A protein surface that mixes greasy side chains with charges and exposed backbone poses a double problem: a binder has to cover the nonpolar patches while replacing the hydrogen bonds that any buried polar groups had made with water. Here the surface belonged to a 2'-5' RNA ligase from Micromonosporaceae, and the candidate was a 64-residue minibinder.

The target sequence was: MIPDSGLVVPFPDVEYAVGAHRHRHDPRAAIGVPAHVTIHFPWIPAATVDDAALTKVRDLAASVEPFEVTFNELHWFGETVLYLAPEPEHQLRDLSDRSAALWPEAPRYGGAFDDVVPHLTIGQADQAELRPVEAALARELPLKAKADEVYWFALNKEGRWERRAAFPLGG

The starting binder was: SEERIESIKFLIYIYFKAKGYKKVKVEADEDEGVVKVYASEDDDEEKLVKEYKFDKLPELRYMY

Structure prediction before any mutation:
Amino acid sequence: MIPDSGLVVPFPDVEYAVGAHRHRHDPRAAIGVPAHVTIHFPWIPAATVDDAALTKVRDLAASVEPFEVTFNELHWFGETVLYLAPEPEHQLRDLSDRSAALWPEAPRYGGAFDDVVPHLTIGQADQAELRPVEAALARELPLKAKADEVYWFALNKEGRWERRAAFPLGG
Amino acid sequence: SEERIESIKFLIYIYFKAKGYKKVKVEADEDEGVVKVYASEDDDEEKLVKEYKFDKLPELRYMY
């Protein structure tokens, strides 16, 4: 079964700087996912999400006050992935770790990795393609943003990601 | 471990589906130390479009 849902914190405040780059270099942007930091992916299958699950997400989001995030560092993972590091990261990490504890049946990344680090992906491509992107974005830093919602995104029948719900931080 | 490889193949599968490929098949070749991606944009037979050496697999978490 294809994983068809995820929980994210969106960062619309940075779209002016990252949006076009993400659209070109991150296939999920092309099919509906905004600039974000992932909280839990894959989450539980969309068809299994019920009111109890939604209440747990709402309560999780409500337990964390809205917070300011600065993206001031571009990083590479390996030679092909360019991303922005959020600062501070601890609230995002806390949301992610607690979400994983609420749904142990849906291990983050299927359990493939021991460490999960909050990040905002710009894209994945050959370095020659992304080096100009890195240079352009470096001139826009720092990017200031506010984390104030958790979104549930799920794939629809057309193969696009749709926001199914939004849950305010600090409820 | 085999469980990690299956999880990684799954992540690669969904990434290529998100790129818009209609057909996607992911195979690990432990003798060569690579994960191979076969895909097609239409109903045609899948062709090899990408290989990931095992030391490149950690990149996947930052693609999400």

All structures and outcomes here were computed, not measured, and real binding may differ. In each round a script edited the best design so far, called the incumbent. Edited positions always belong to the binder, and the residues they touch to the target.

Round 1 changed K to L at position 56, L to Q at position 60 and R to K at position 61, all in the second helix. The starting binder had no reliable placement on the target, so its contacts were unknown. The calculation disfavored the variant. Its placement was uncertain too, leaving no structural explanation.

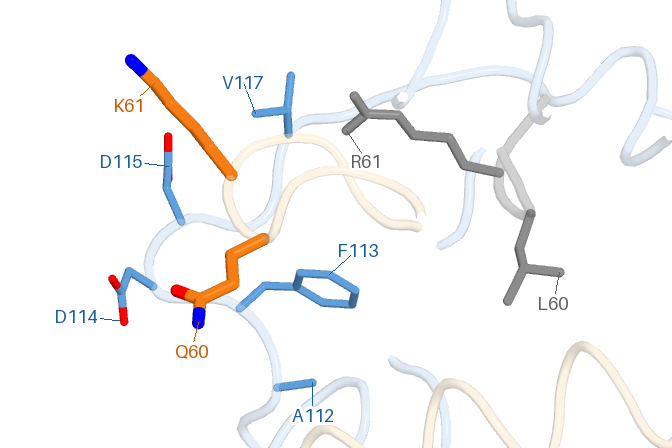
R to K at position 61 and L to Q at position 60 near target F113 and D115, with the old binder laid onto the new pose (old side chains gray, new orange, target blue). Here and below, any dashes link polar atoms that lie close in one sampled model; only those that persist from model to model count as bonds in the text.

Round 2 changed Y to W at position 13 in the first helix, with Y to H at position 62 and M to L at position 63 in the second. None had known partners. These edits were predicted to diminish binding. Again no trustworthy complex emerged, and the starting design remained the incumbent.

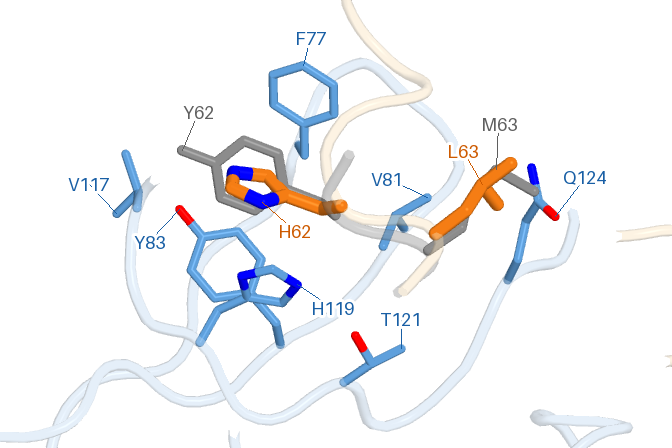
Y to H at position 62 and M to L at position 63, near target F77, H119 and T121.

Round 3 changed R to K at position 4, I to L at position 14 and M to G at position 63, still without known contacts. The calculation strongly favored this design, and all three edits were carried forward. The binder now had a defined seat: K4 hydrogen-bonded to the backbone of target G110, L14 lay against target L155, and the G63 backbone bonded to target R28 and T121. Glycine may have let the main chain settle near these polar groups, although its contribution was not isolated.

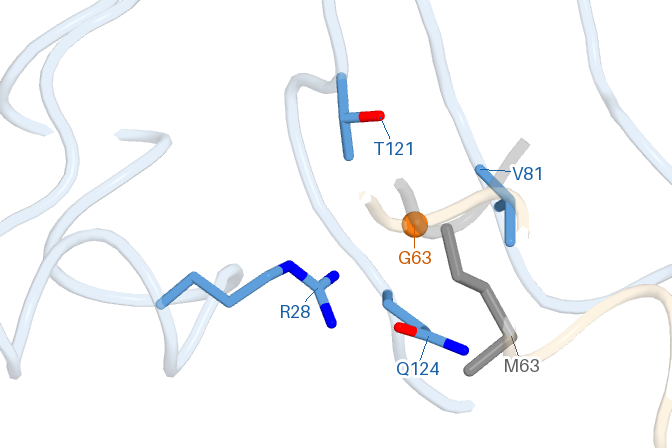
M to G at position 63, near target R28 and T121.

Round 4 changed G to D at position 63 and Y to Q at position 64. Beside the glycine's bonds to R28 and T121, the terminal tyrosine had touched target R28, F41 and W161, with its backbone bonded to T38. Predicted binding fell sharply. The binder lost its defined placement, plausibly because aspartate crowded the site, because the aromatic ring was gone, or both.

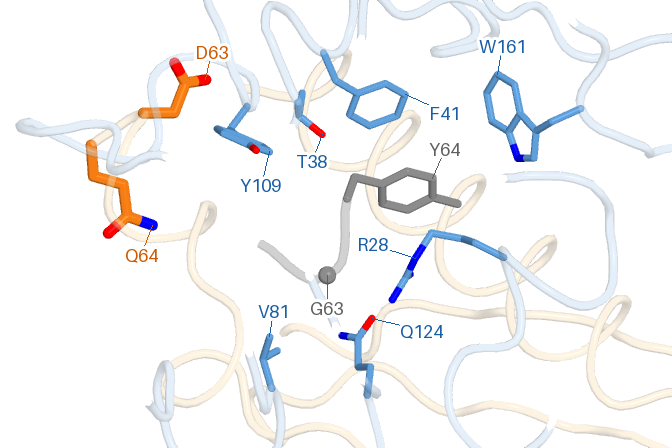
G to D at position 63 and Y to Q at position 64, laid onto the earlier pose near target R28, F41 and W161.

Round 5 changed L to F at position 11 and K to H at position 50. The leucine had rested on target P3 and F41, while the lysine, on the third strand, had formed a salt bridge with target D126. The pair was strongly disfavored. Binder F11 reached F41, P42 and Y109, but H50 found no stable partner, and the binder left target L155 and W161. Histidine is shorter than lysine and mostly neutral, so the lost charge pair was a reasonable suspect.

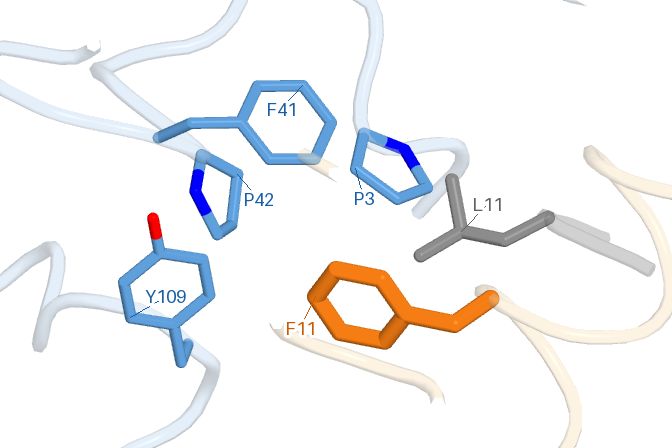
L to F at position 11, near target P3, F41, P42 and Y109.

Round 6 changed S to T at position 7, L to F at position 11 and R to M at position 61. The serine had grazed target P3, the leucine had met P3 and F41, and the arginine had leaned on Y109. This combination was predicted to boost binding and became the incumbent. Binder T7 met G110, F11 covered F41, P42 and Y109, and M61 spread across Y109, A112 and F113, where a flexible nonpolar chain probably suited the rings. Contacts with target L155 and W161 vanished again, so neither that loss nor F11 was necessarily harmful.

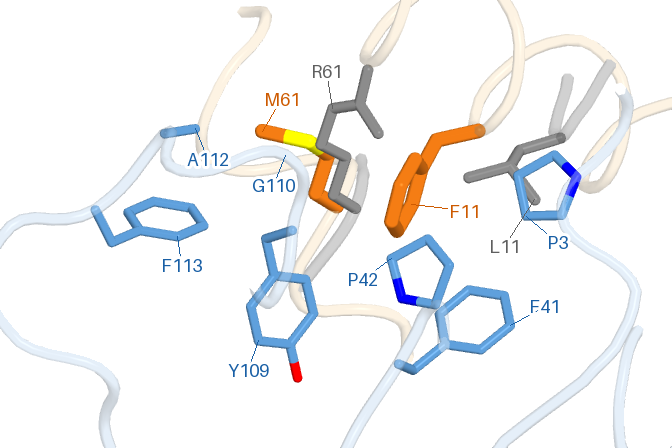
L to F at position 11 and R to M at position 61, near target F41, Y109 and F113.

Round 7 changed I to M at position 5, which had no lasting contact, and F to A at position 10, whose ring had covered target M1, I2 and P3. The calculation favored the pair, and both were kept. Binder A10 touched only P3, M5 stayed unengaged, and K4 gained target A112. A smaller residue may have let the first helix sit more comfortably against the target's N-terminus, though an indirect effect of M5 was possible.

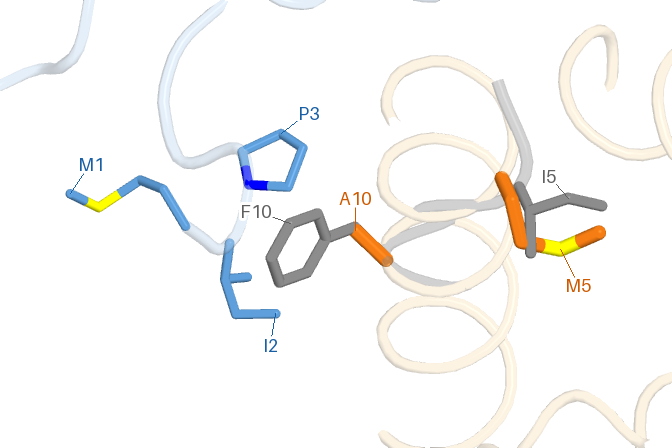
F to A at position 10 and I to M at position 5, with target M1, I2 and P3.

Round 8 changed F to L at position 11, K to E at position 47 and M to R at position 61. The phenylalanine had touched target F41, P42 and Y109, the methionine Y109 and F113, and the lysine nothing consistently. The set was disfavored. Binder L11 kept only F41, and L60 lost its backbone bond to target Q124. These losses may have outweighed the contacts of R61, which lay along target Y109, A112 and F113 and bonded to the Y109 backbone.

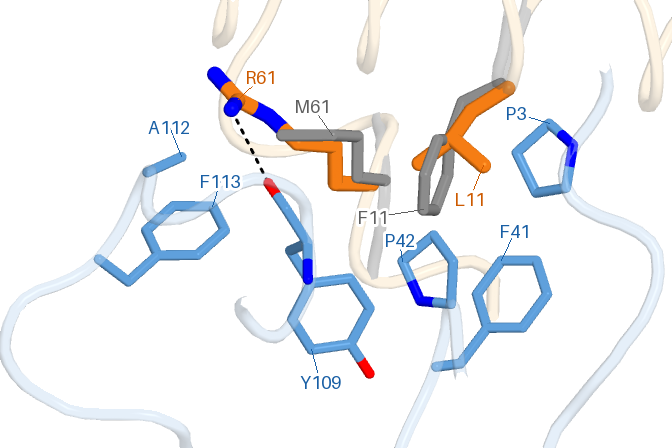
M to R at position 61 and F to L at position 11, near target F41, Y109 and F113.

Round 9 changed P to W at position 58, which had touched target F113, and L to M at position 60, whose backbone had bonded to Q124. Predicted binding was essentially unchanged, and the incumbent stayed. The tryptophan added target F77 and G78, while the backbone bond survived the side-chain swap. Covering more surface brought no evident benefit.

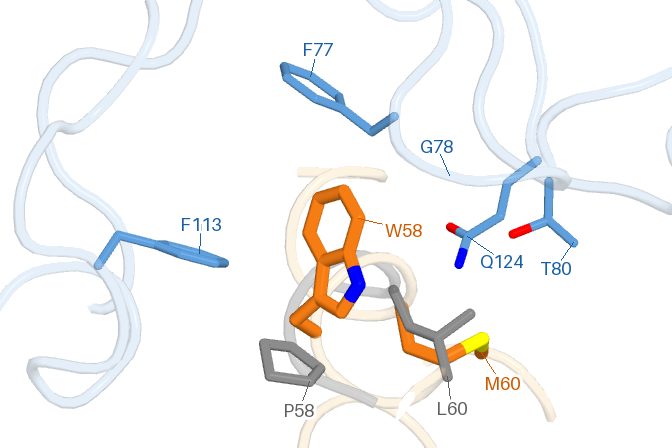
P to W at position 58 and L to M at position 60, near target F77, F113 and Q124.

Round 10 changed A to F at position 10 and P to Y at position 58, previously against target P3 and F113 respectively. The calculation heavily disfavored the result. Binder Y58 kept F113 and F10 added I2, but Y13 lost target I2, and L14 lost both I2 and P3. The ring at position 10 may have pushed its helical neighbors off the target.

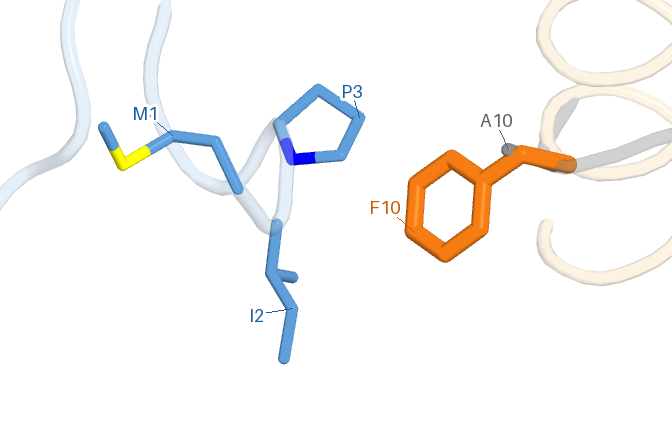
A to F at position 10, beside target M1, I2 and P3.

Round 11 changed Y to S at position 13, M to V at position 61 and Y to V at position 62. Binder Y13 had touched I2, and M61 both Y109 and F113. Binder Y62 had nestled among target F77, Y109, F113, V116 and H119, hydrogen-bonding to the backbones of D115 and V117. The edits were predicted to diminish binding greatly. The serine disengaged, V61 kept only Y109, and V62 retained some nonpolar contact but lost the bonds to D115, V117 and T121. Valine has neither tyrosine's reach nor its hydroxyl, which probably contributed.

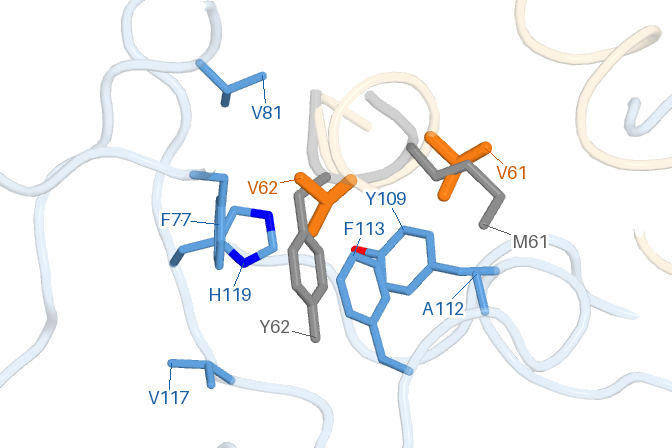
Y to V at position 62 and M to V at position 61, near target F77, Y109, F113 and H119.

Round 12 changed Y to L at position 15, K to V at position 19 and M to I at position 61. The first two had rested on target P27, the tyrosine also touching Q124 and bonding to its backbone, while the methionine had spanned Y109 and F113. This variant was strongly disfavored. Binder V19 kept P27, but L15 could not make the hydrogen bond, I61 reached only F113, and the K50 salt bridge broke. Several losses likely added up.

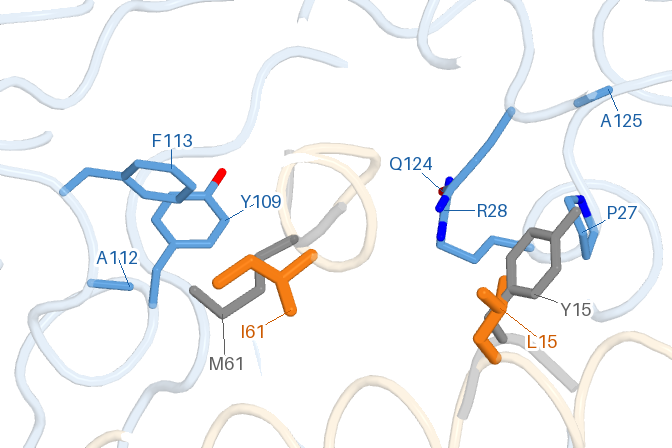
Y to L at position 15 and M to I at position 61, near target P27, F113 and Q124.

Round 13 changed F to L at position 11, which had covered target F41, P42 and Y109, and E to P at position 46, a loop site without a regular partner. The calculation had no clear preference, so the incumbent stood. The leucine touched P3 and F41, while binder T7 took over P42 and Y109, perhaps compensating for the missing ring.

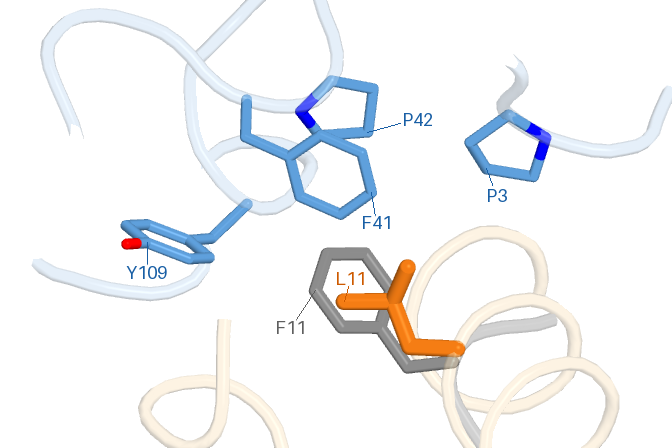
F to L at position 11, near target P3, F41, P42 and Y109.

Round 14 changed F to G at position 11, L to G at position 14 and Y to F at position 15. These had engaged, in order, the target's F41 patch, I2 and P3, and P27 and Q124. Binding was predicted to weaken. The glycines made almost no contact, and F15 kept its neighbors but lost the bond to Q124. Glycine also tends to destabilize helices, a possible further cost.

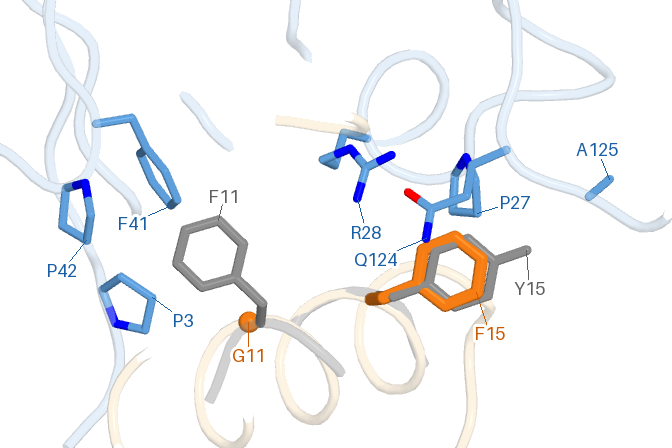
Y to F at position 15 and F to G at position 11, near target P27, F41 and Q124.

Round 15 changed T to S at position 7, which had lain against target G110, and F to L at position 11, on the F41 patch. The calculation disfavored the pair. Binder S7 only brushed G110, and L11 met P3 and F41. Since leucine was tolerated in round 13, threonine's extra methyl group may have been needed to cover what the smaller residue left exposed.

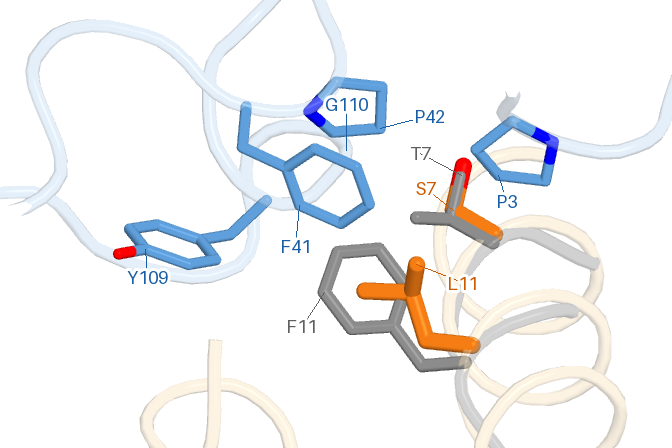
F to L at position 11 and T to S at position 7, near target F41, P42 and G110.

Round 16 changed A to F at position 10, Y to F at position 15 and G to M at position 63. The alanine had touched target P3, the tyrosine P27 and Q124, and the glycine R28 and T121. A large drop in binding was predicted. Binder M63 preserved the backbone bonds and touched Q124, but F15 kept only P27. Although F10 stayed on P3, binder Y13 and L14 again left target I2, and K50 parted from D126. The echo of round 10 suggested that bulk at position 10 was partly responsible.

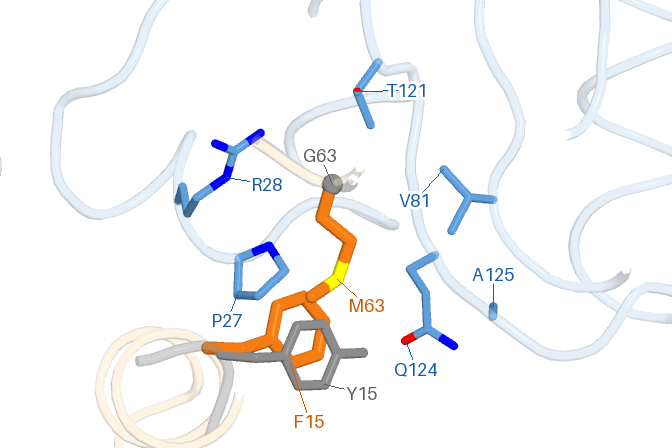
G to M at position 63 and Y to F at position 15, near target P27, R28, T121 and Q124.

Round 17 changed A to G at position 10, Y to L at position 15 and Y to A at position 62. Their partners had been, respectively, target P3, P27 and Q124, and the aromatic pocket around F77. The variant was disfavored. Binder G10 scarcely reached P3, L15 lost its hydrogen bond, A62 kept just F77 and a backbone bond to H119, and the salt bridge disappeared. Removing both tyrosines probably hurt, though the contacts did not explain why the penalty was milder than in rounds 11 and 12.

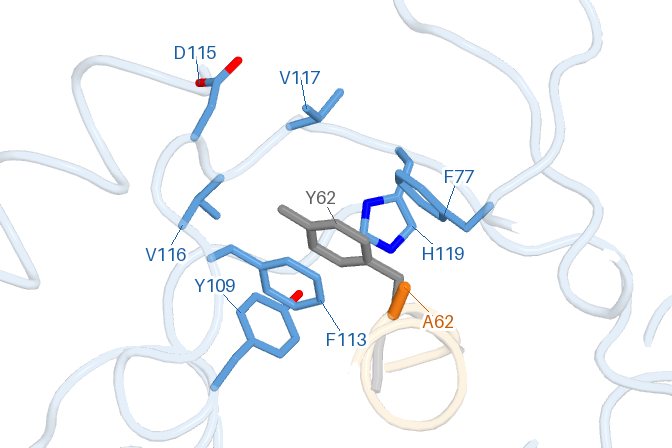
Y to A at position 62, near target F77, F113, D115 and H119.

The best design overall came from round 7 and combined the edits of rounds 3, 6 and 7. The calculation strongly favored it over the start and placed its interface with confidence.

Its sequence was: SEEKMETIKAFIYLYFKAKGYKKVKVEADEDEGVVKVYASEDDDEEKLVKEYKFDKLPELMYGY

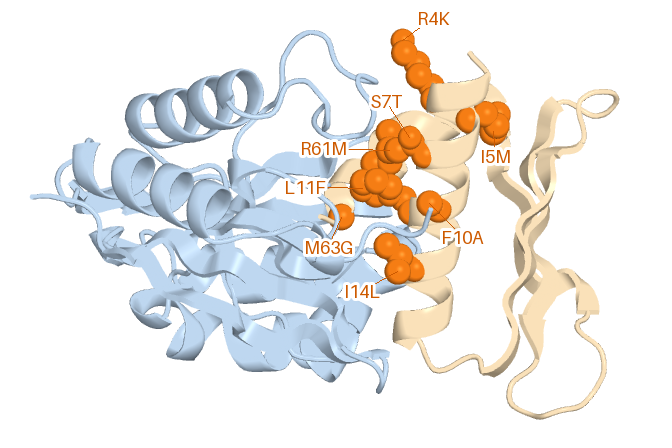
The final complex, with the target pale blue, the binder pale orange and side chains that differ from the start as orange spheres.

The predictions favored a binder that engaged this target with both its first helix and its C-terminal end. At that end they preferred flexible, nonpolar M61 across target Y109 and F113, Y62 filling the aromatic pocket and bonding to exposed backbone, small G63 beside target R28 and T121, and aromatic Y64 against target R28 and F41. Along the first helix they preferred threonine at 7, alanine at 10, phenylalanine at 11 (or leucine supported by T7), bulky Y13 and L14 on the target's N-terminus, and Y15 with its hydroxyl available to target Q124. Binder K50 supplied a positive charge opposite target D126.

Because edits came in groups, these preferences remained inferences. The calculation generally disfavored designs that restored bulk at 10 or 63, put branched side chains at 61, introduced glycine into the first helix, replaced the interface tyrosines or gave up the salt bridge.